Biochemist: The target is YbeY, a bacterial endoribonuclease, and the binder is an antibody Fv, numbered sequentially along each chain.

The target sequence is: MPLLINDSNIKIKSINKTLLKKTLIKTMEYLNIENRHIDITFINDSQMKMLNRKYAKKNISTDVLSFSVEGYDKELLGNIFISLNYAKKNTFNNSNSLVKEVKILCIHGILHLLGYDHSNKKSEKVMFDLQEKLYEKFR

The starting antibody is: VH: QVQLVQSGAEVKKPGESVKVSCKASGYTFTDSYIHWVRQAPGQGLEWMGWIDPENGNTQYNEKFKGRVTITADKSTSTAYMELSSLRSEDTAVYYCARYAYSRSYWGQGTTVTVSS VL: DIQMTQSPSSLSASVGDRVTITCKASQNVFTNLAWYQQKPGKAPKLLISSASYLGSGVPSRFSGSGSGTDFTLTISSLQPEDFATYFCQQYFTSAHTFGQGTKVEIK

Backbone model:
């Protein structure tokens, strides 16, 4: 079951990729998507702004974007793009460690690939309640 | 073992249509997209479109200007590509393909020759 | 509409040589890029997916690198069976564009 964490674009030296991968695989198993694969890529702020401008139909966010992939293979659920810089900024304004922030962003991206959104208060509560549950369960 | 077996070579005149079949076996037909890719003599690969056999949804390369139609028959596990209003530049080998996580599966190719 | 440009168009190399082929996308495709090998008269074969993920049964002398717009396929020690044409393909958009190909000839 492949979960690809790609840091060739931006290195994540302060985060243990093996442990992050284990946490995310357990999350995928809980969500019954362990037989799918997801590509996670860390990007800089300018790349995030460009993706937001060009592709932000469903995800209006400056720290994580998710894209479903159509037409190539059905095993690939989609792509998740994470701004490491925005994740670091978030740690200044909350008590979360960088590792916790990155895990939350990854879970957020996975839920978007599964069709969750936060376009209204009801969908927002459903999505964020599940996000918090998953983080606490597999932290 | 996954196999994609295509229909035989065809010779056509300009203005005619061609319909190439691609019979899949060795996997659940609705679990993968089927792609059509062509290759003119001495040229590179050109993506024509894909179909999701589960629901019939398609995406086409705009280059073909509505001349291509891709369909799938779940009961026979067969995909079809029909190219209409043939021109001499449509002379090519036409492939069907299935992609999976770590490998791709291709038909043997179908040569279509369009000559006056 | 994302254009994929390969370089070089062709090359000649000896058995044992390190061969490098590049692929440039007209727009950012991140890591959604595949490499294919095609031998004369045969259908293409997947070598690399997700820019760097080695396909099943593909020899370890093949490797892929890059992200964004610039990608590289490397053959660390060319073998006689590697005589072929190589294609990149982006799948970031629903219209899956191929590069024009790079022909590798053995001297």
């Amino acid at each position: 079951m492949p979960l690809l964490i790609n840091d060739s674009n931006i290195k994540i030296k302060s985060i243990n990729k093996t442990l992050l991968k284990k946490t995310l695989i357990k999350t995928m198993e809980y969500l019954n998507i362990e037989n799918r694969h997801i590509d996670i890529t860390f990007i800089n702020d300018s790349q995030m702004k460009m993706l937001n401008r060009k592709y932000a139909k469903k995800n209006i966010s400056t720290d994580v974007l998710s894209f479903s992939v159509e037409g190539y293979d059905k095993e690939l659920l989609g792509n998740i793009f994470i701004s490491l810089n925005y994740a670091k900024k978030n740690t200044f304004n909350n008590s979360n460690s960088l590792v916790k922030e990155v895990k939350i962003l990854c879970i957020h991206g996975i839920l978007h690939l599964l069709g969750y959104d936060h376009s209204n208060k009801k969908s927002e509560k459903v999505m964020f309640d599940l996000q918090e549950k998953l983080y606490e369960k597999f932290r | 073992q996954v196999q994609l077996v295509q229909s035989g070579a065809e010779v056509k005149k300009p203005g005619e249509s061609v319909k190439v079949s691609c019979k899949a076996s060795g996997y659940t037909f609705t679990d993968s997209y089927i792609h059509w890719v062509r290759q003119a003599p001495g040229q590179g690969l050109e993506w024509m479109g894909w179909i999701d056999p589960e629901n019939g949804n398609t995406q086409y390369n705009e280059k073909f200007k509505g001349r291509v139609t891709i369909t799938a028959d779940k009961s026979t596990s067969t995909a079809y590509m029909e190219l209409s209003s043939l021109r001499s530049e449509d002379t090519a080998v036409y492939y069907c393909a299935r992609y999976a996580y770590s490998r791709s599966y291709w038909g043997q190719g179908t040569t279509v020759t369009v000559s006056s | 509409d994302i254009q994929m440009t390969q370089s070089p168009s062709s090359l000649s190399a000896s058995v044992g040589d390190r061969v490098t082929i590049t692929c440039k996308a007209s727009q950012n495709v991140f890591t959604n890029l595949a490499w294919y090998q095609q031998k004369p008269g045969k259908a293409p074969k997947l070598l690399i997916s997700s820019a760097s993920y080695l396909g099943s049964g593909v020899p370890s002398r093949f490797s892929g690198s890059g992200s964004g717009t610039d990608f590289t396929l490397t053959i660390s020690s060319l073998q006689p069976e590697d005589f072929a044409t190589y294609f990149c393909q982006q799948y970031f958009t629903s219209a899956h564009t191929f590069g024009q190909g790079t022909k590798v000839e053995i001297k």

Where is the site?

Structural biologist: It spans the target's loop from Ser68 to Leu76, neighboring strands and a helix carrying Leu51 and Tyr55. All structures and outcomes here are computed, and none is confirmed by experiment.

Biochemist: What happens with heavy-chain Y33K, W50S and Y101N together?

Structural biologist: Tyr33 touches target Gly71, Asp73 and Lys74, Trp50 covers target Glu70 and Gly71, and Tyr101 meets target Pro2, His37 and Glu75. The variant is strongly disfavored by the calculation, so the starting design remains the current lead. No reliable binding arrangement emerges. Losing three aromatic rings probably removes too much packing surface, though their separate effects are unknown.

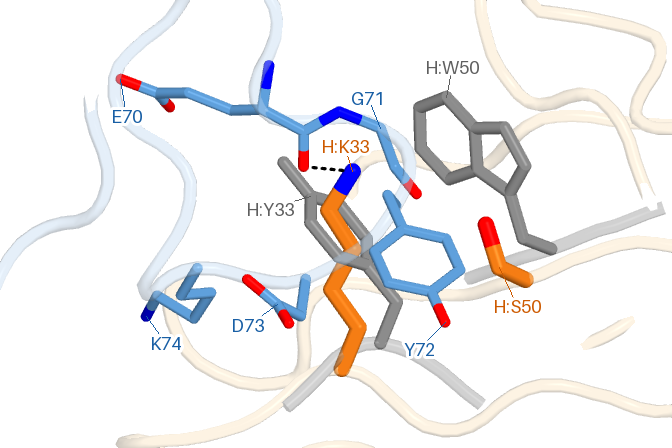
Heavy-chain Y33K and W50S beside target Glu70 to Lys74, with old side chains gray, new ones orange and target residues blue. Only one of the repeated predictions is pictured each time, with dashes for its possible hydrogen bonds; the text counts only contacts that most of the models share.

Biochemist: And heavy-chain H35D and Y99F with light-chain T31S?

Structural biologist: His35 hydrogen-bonds to the backbone of target Gly71, Tyr99 rests against target Tyr72, and Thr31 against target Asn6. Predicted affinity is higher, and all three substitutions are kept. Asp35 only grazes Gly71, Phe99 stays against Tyr72, and Ser31 hydrogen-bonds to Asn6. That bond may help, but no substitution can take the credit alone.

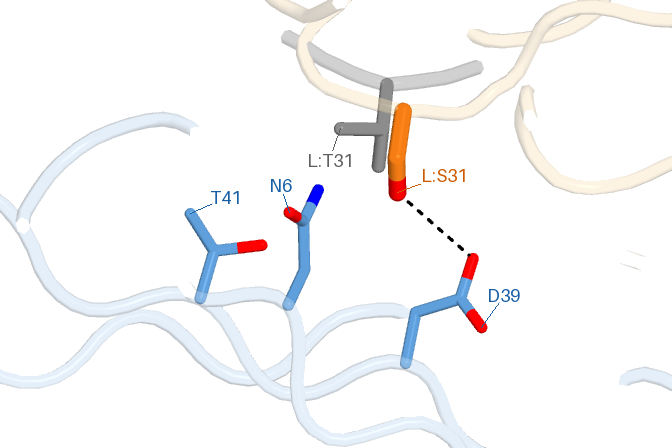
Light-chain T31S with target Asn6, Asp39 and Thr41.

Biochemist: What about light-chain F92M?

Structural biologist: Phe92 lies against target Tyr55 and Phe81. Predicted affinity is about unchanged, and phenylalanine stays. Methionine holds Tyr55 but loses Phe81, suggesting that a flexible hydrophobic side chain can do much of the ring's job.

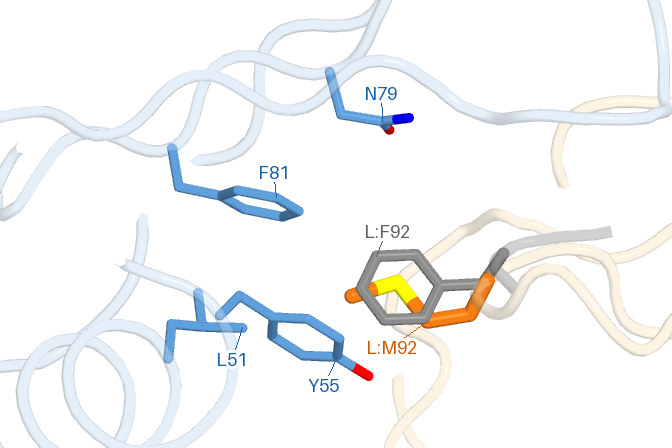
Light-chain F92M with target Leu51, Tyr55 and Phe81.

Biochemist: And light-chain H96F?

Structural biologist: His96 contacts target Gly71 and Tyr72 and hydrogen-bonds to the backbone of target Glu70. By the model, this variant is more likely to bind, and it becomes the current lead. Phe96 keeps the packing without the hydrogen bond, so a nonpolar ring probably suits the space beside Tyr72 better.

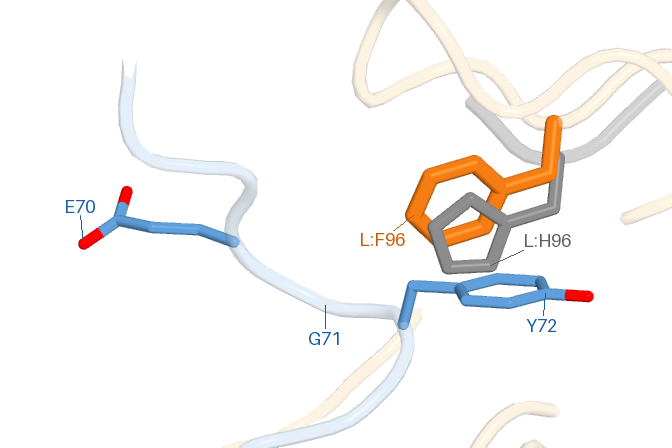
Light-chain H96F with target Glu70, Gly71 and Tyr72.

Biochemist: What does light-chain T93P do?

Structural biologist: Thr93 only brushes target Tyr55. The calculation favors proline, which is carried forward. Its ring sits against Tyr55 and may also stiffen the antibody loop. Elsewhere, target Asp73 gains a hydrogen bond from heavy-chain Ser32, a salt bridge with heavy-chain Arg98 and a backbone-to-backbone hydrogen bond with heavy-chain Phe99. This network may contribute, though how proline would promote it is unclear.

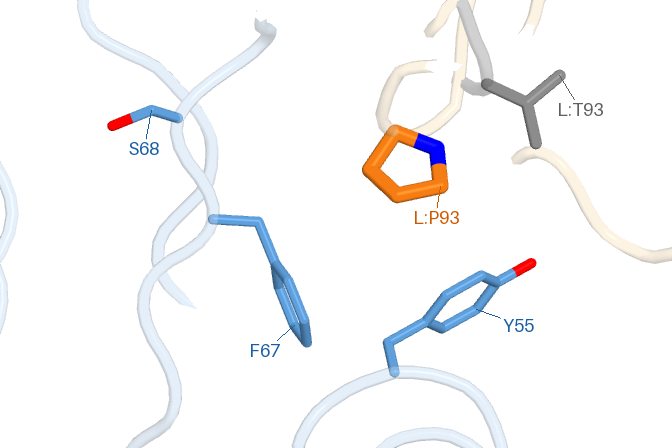
Light-chain T93P with target Tyr55, Phe67 and Ser68.

Biochemist: How about heavy-chain S32Y and W50Y with light-chain Y91F?

Structural biologist: Ser32 bonds to target Asp73, Trp50 covers target Glu70 and Gly71, and Tyr91 contacts target Tyr72 and Leu76. Predicted affinity is lower than the current lead's. Tyr50 and Phe91 preserve their packing, but Tyr32 bonds to target Glu75 instead, and the Asp73 network disappears. Bulk at position 32 is a plausible cause, though it is not isolated here.

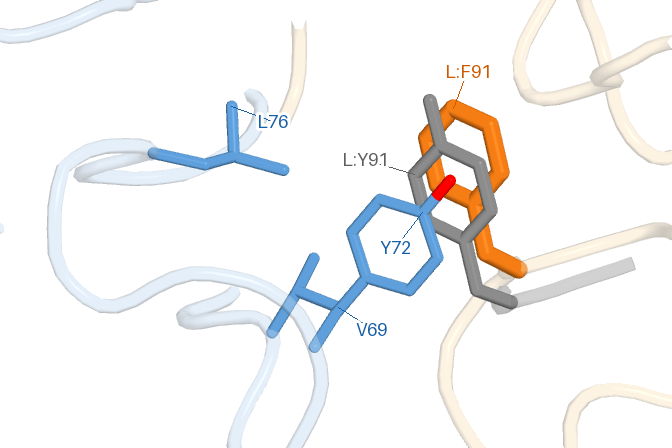
Light-chain Y91F with target Val69, Tyr72 and Leu76.

Biochemist: And light-chain Y53R?

Structural biologist: Tyr53 has no consistent contact with the target. The calculation disfavors arginine, so it is dropped. It just reaches target Met1, and the heavy-chain network around target Asp73 is lost. The local contacts do not explain this result.

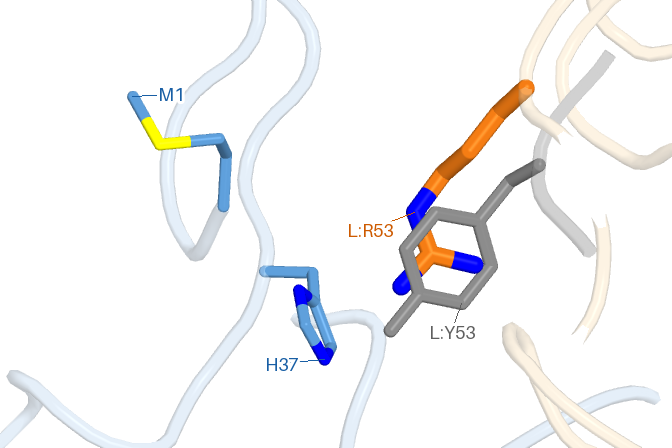
Light-chain Y53R with target Met1 and His37.

Biochemist: What about heavy-chain A100I?

Structural biologist: Ala100 nestles against target Asp73. The variant is less likely to bind, by the model, and alanine stays. Isoleucine hardly touches Asp73, and the network there is gone. A branched side chain probably does not fit where a methyl group does.

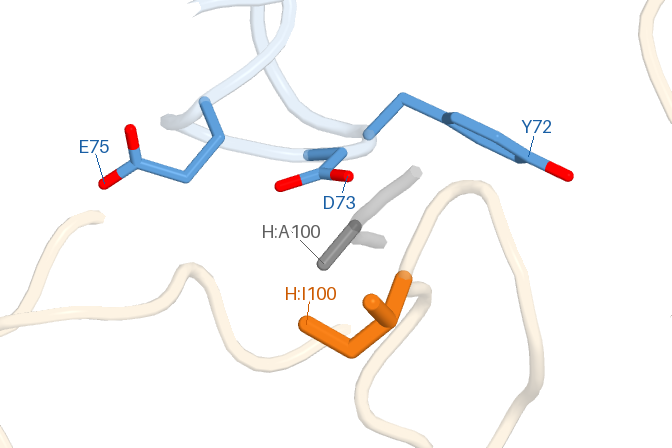
Heavy-chain A100I with target Tyr72, Asp73 and Glu75.

Biochemist: And heavy-chain D52Y?

Structural biologist: Asp52 forms a salt bridge with target Lys74 in the starting design, but only skims it in the current lead. The calculation shows no real preference, so aspartate remains. Tyrosine finds no stable partner, and heavy-chain Glu54 loses its own salt bridge to Lys74. Pairing with that lysine apparently adds little.

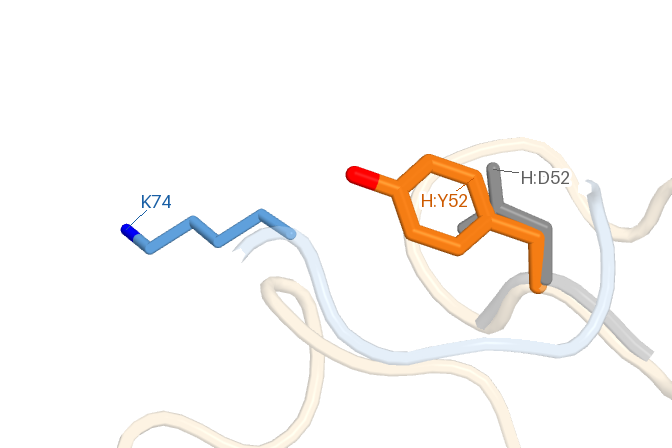
Heavy-chain D52Y with target Lys74.

Biochemist: What happens with heavy-chain Y101T?

Structural biologist: Tyr101 leans on target His37 and Glu75. Predicted affinity falls, and tyrosine is retained. Threonine hydrogen-bonds to target His37 and Asp73 and contacts target Tyr72 and Leu76, yet heavy-chain Ser32, Arg98 and Phe99 lose their bonds to Asp73. The new contacts seem not to repay the loss of the ring and the network.

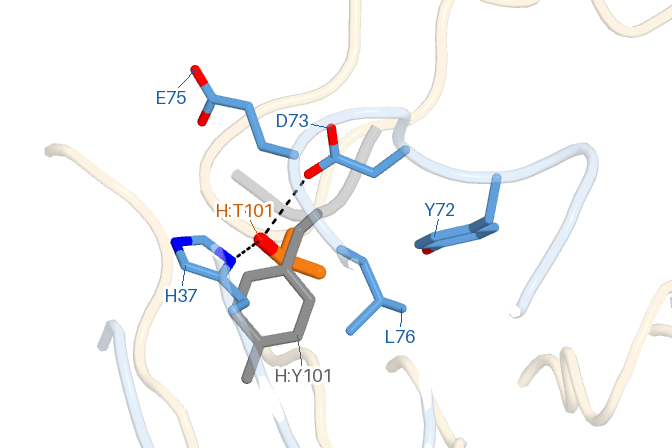
Heavy-chain Y101T with target His37, Tyr72, Asp73, Glu75 and Leu76.

Biochemist: And heavy-chain A100Y?

Structural biologist: This again replaces the methyl group against target Asp73. It is disfavored by the calculation and set aside. Tyrosine makes only glancing contact with target Asp73 and Glu75, and the network breaks. As with isoleucine, size is the likely problem.

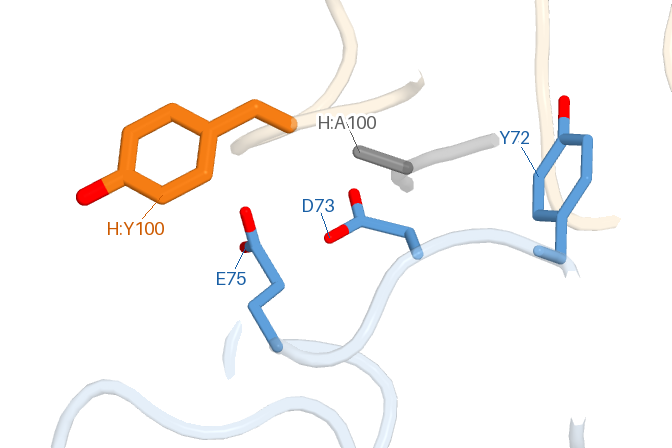
Heavy-chain A100Y with target Tyr72, Asp73 and Glu75.

Biochemist: What about heavy-chain A100G, Y101N and S102T together?

Structural biologist: Ala100 touches target Asp73, Tyr101 touches target His37 and Glu75, and Ser102 hydrogen-bonds to Glu75 through both backbone and side chain. Predicted affinity is lower, leaving the current lead in place. Asn101 bonds to His37 and, through its backbone, to Asp73, but Gly100 and Thr102 scarcely reach the target. Losing the Glu75 bonds and the Asp73 network probably matters, though the blame cannot be divided.

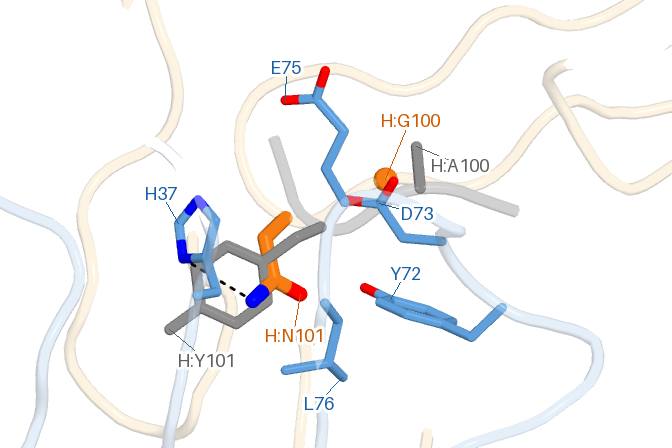
Heavy-chain Y101N and A100G with target His37, Tyr72, Asp73 and Glu75.

Biochemist: And heavy-chain F99Y, which restores the starting residue?

Structural biologist: Phe99 rests on target Tyr72 and shares a backbone hydrogen bond with target Asp73. Predicted affinity is far lower, so phenylalanine stays. Tyrosine still meets Tyr72, but the Asp73 network and the packing of heavy-chain Ala100 are lost. The added hydroxyl may be hard to accommodate and shift the antibody loop. That hints that Y99F helps in the earlier combination, although its surroundings differ there.

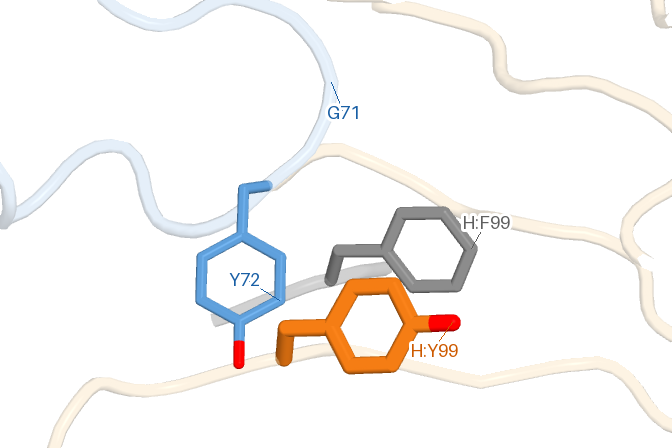
Heavy-chain F99Y with target Gly71 and Tyr72.

Biochemist: What does heavy-chain W50H do?

Structural biologist: Trp50 covers target Glu70 and Gly71. The variant is about as likely to bind, by the model, and tryptophan is kept. Histidine covers the same residues, so a smaller ring seems sufficient.

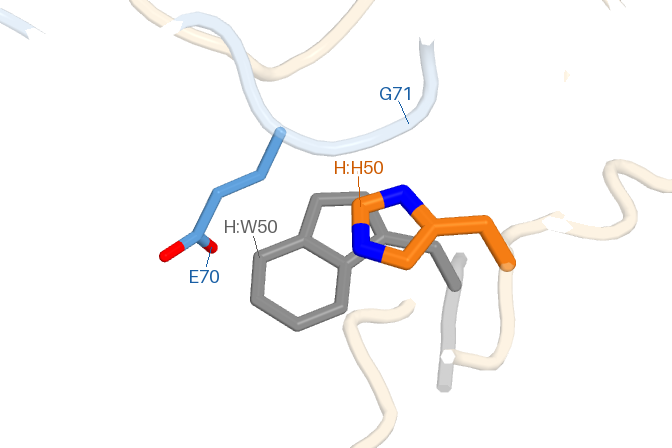
Heavy-chain W50H with target Glu70 and Gly71.

Biochemist: And light-chain S31D, Y91P and F96L?

Structural biologist: Ser31 hydrogen-bonds to target Asn6, Tyr91 contacts target Tyr72 and Leu76, and Phe96 contacts target Gly71 and Tyr72. The calculation strongly disfavors this variant, and it is discarded. The model cannot place the antibody with confidence. Removing two rings around Tyr72 is a likely cause, but proline's backbone constraint or the new charge could also contribute.

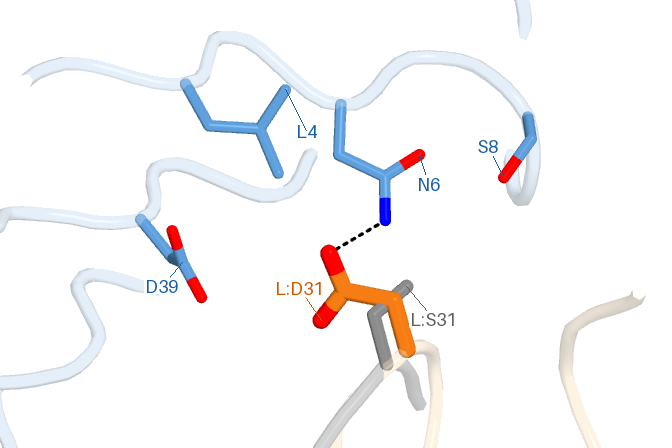
Light-chain S31D with target Leu4, Asn6, Ser8 and Asp39.

Biochemist: Which design comes out best overall?

Structural biologist: The one with heavy-chain H35D and Y99F and light-chain T31S, T93P and H96F, whose predicted affinity is far higher than the starting design's.

Its sequence is: VH: QVQLVQSGAEVKKPGESVKVSCKASGYTFTDSYIDWVRQAPGQGLEWMGWIDPENGNTQYNEKFKGRVTITADKSTSTAYMELSSLRSEDTAVYYCARFAYSRSYWGQGTTVTVSS VL: DIQMTQSPSSLSASVGDRVTITCKASQNVFSNLAWYQQKPGKAPKLLISSASYLGSGVPSRFSGSGSGTDFTLTISSLQPEDFATYFCQQYFPSAFTFGQGTKVEIK

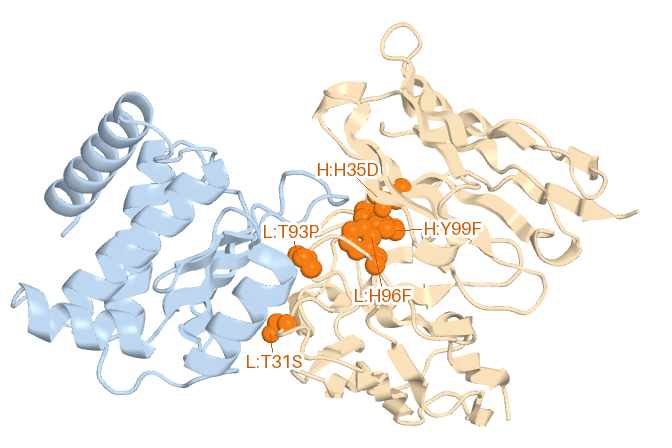
The whole final complex, with the target pale blue, the binder pale orange and side chains that differ from the start as orange spheres.

Biochemist: So what does this target want from a binder?

Structural biologist: The predictions favor aromatic rings around target Gly71 and Tyr72: phenylalanine at heavy-chain 99 and light-chain 96, alongside heavy-chain Tyr33 and light-chain Tyr91. They favor holding target Asp73 with heavy-chain Ser32, Arg98 and the Phe99 backbone, with a small alanine at heavy-chain 100, while heavy-chain Tyr101 and Ser102 engage target Glu75. Against target Tyr55, they favor light-chain Pro93 beside a hydrophobic residue at 92.

A smaller ring at heavy-chain 50 appears tolerated, as does losing the salt bridge to target Lys74. The calculations argue against bulk at heavy-chain 100, tyrosine at heavy-chain 99, a small polar residue at heavy-chain 101, and stripping several interface rings at once.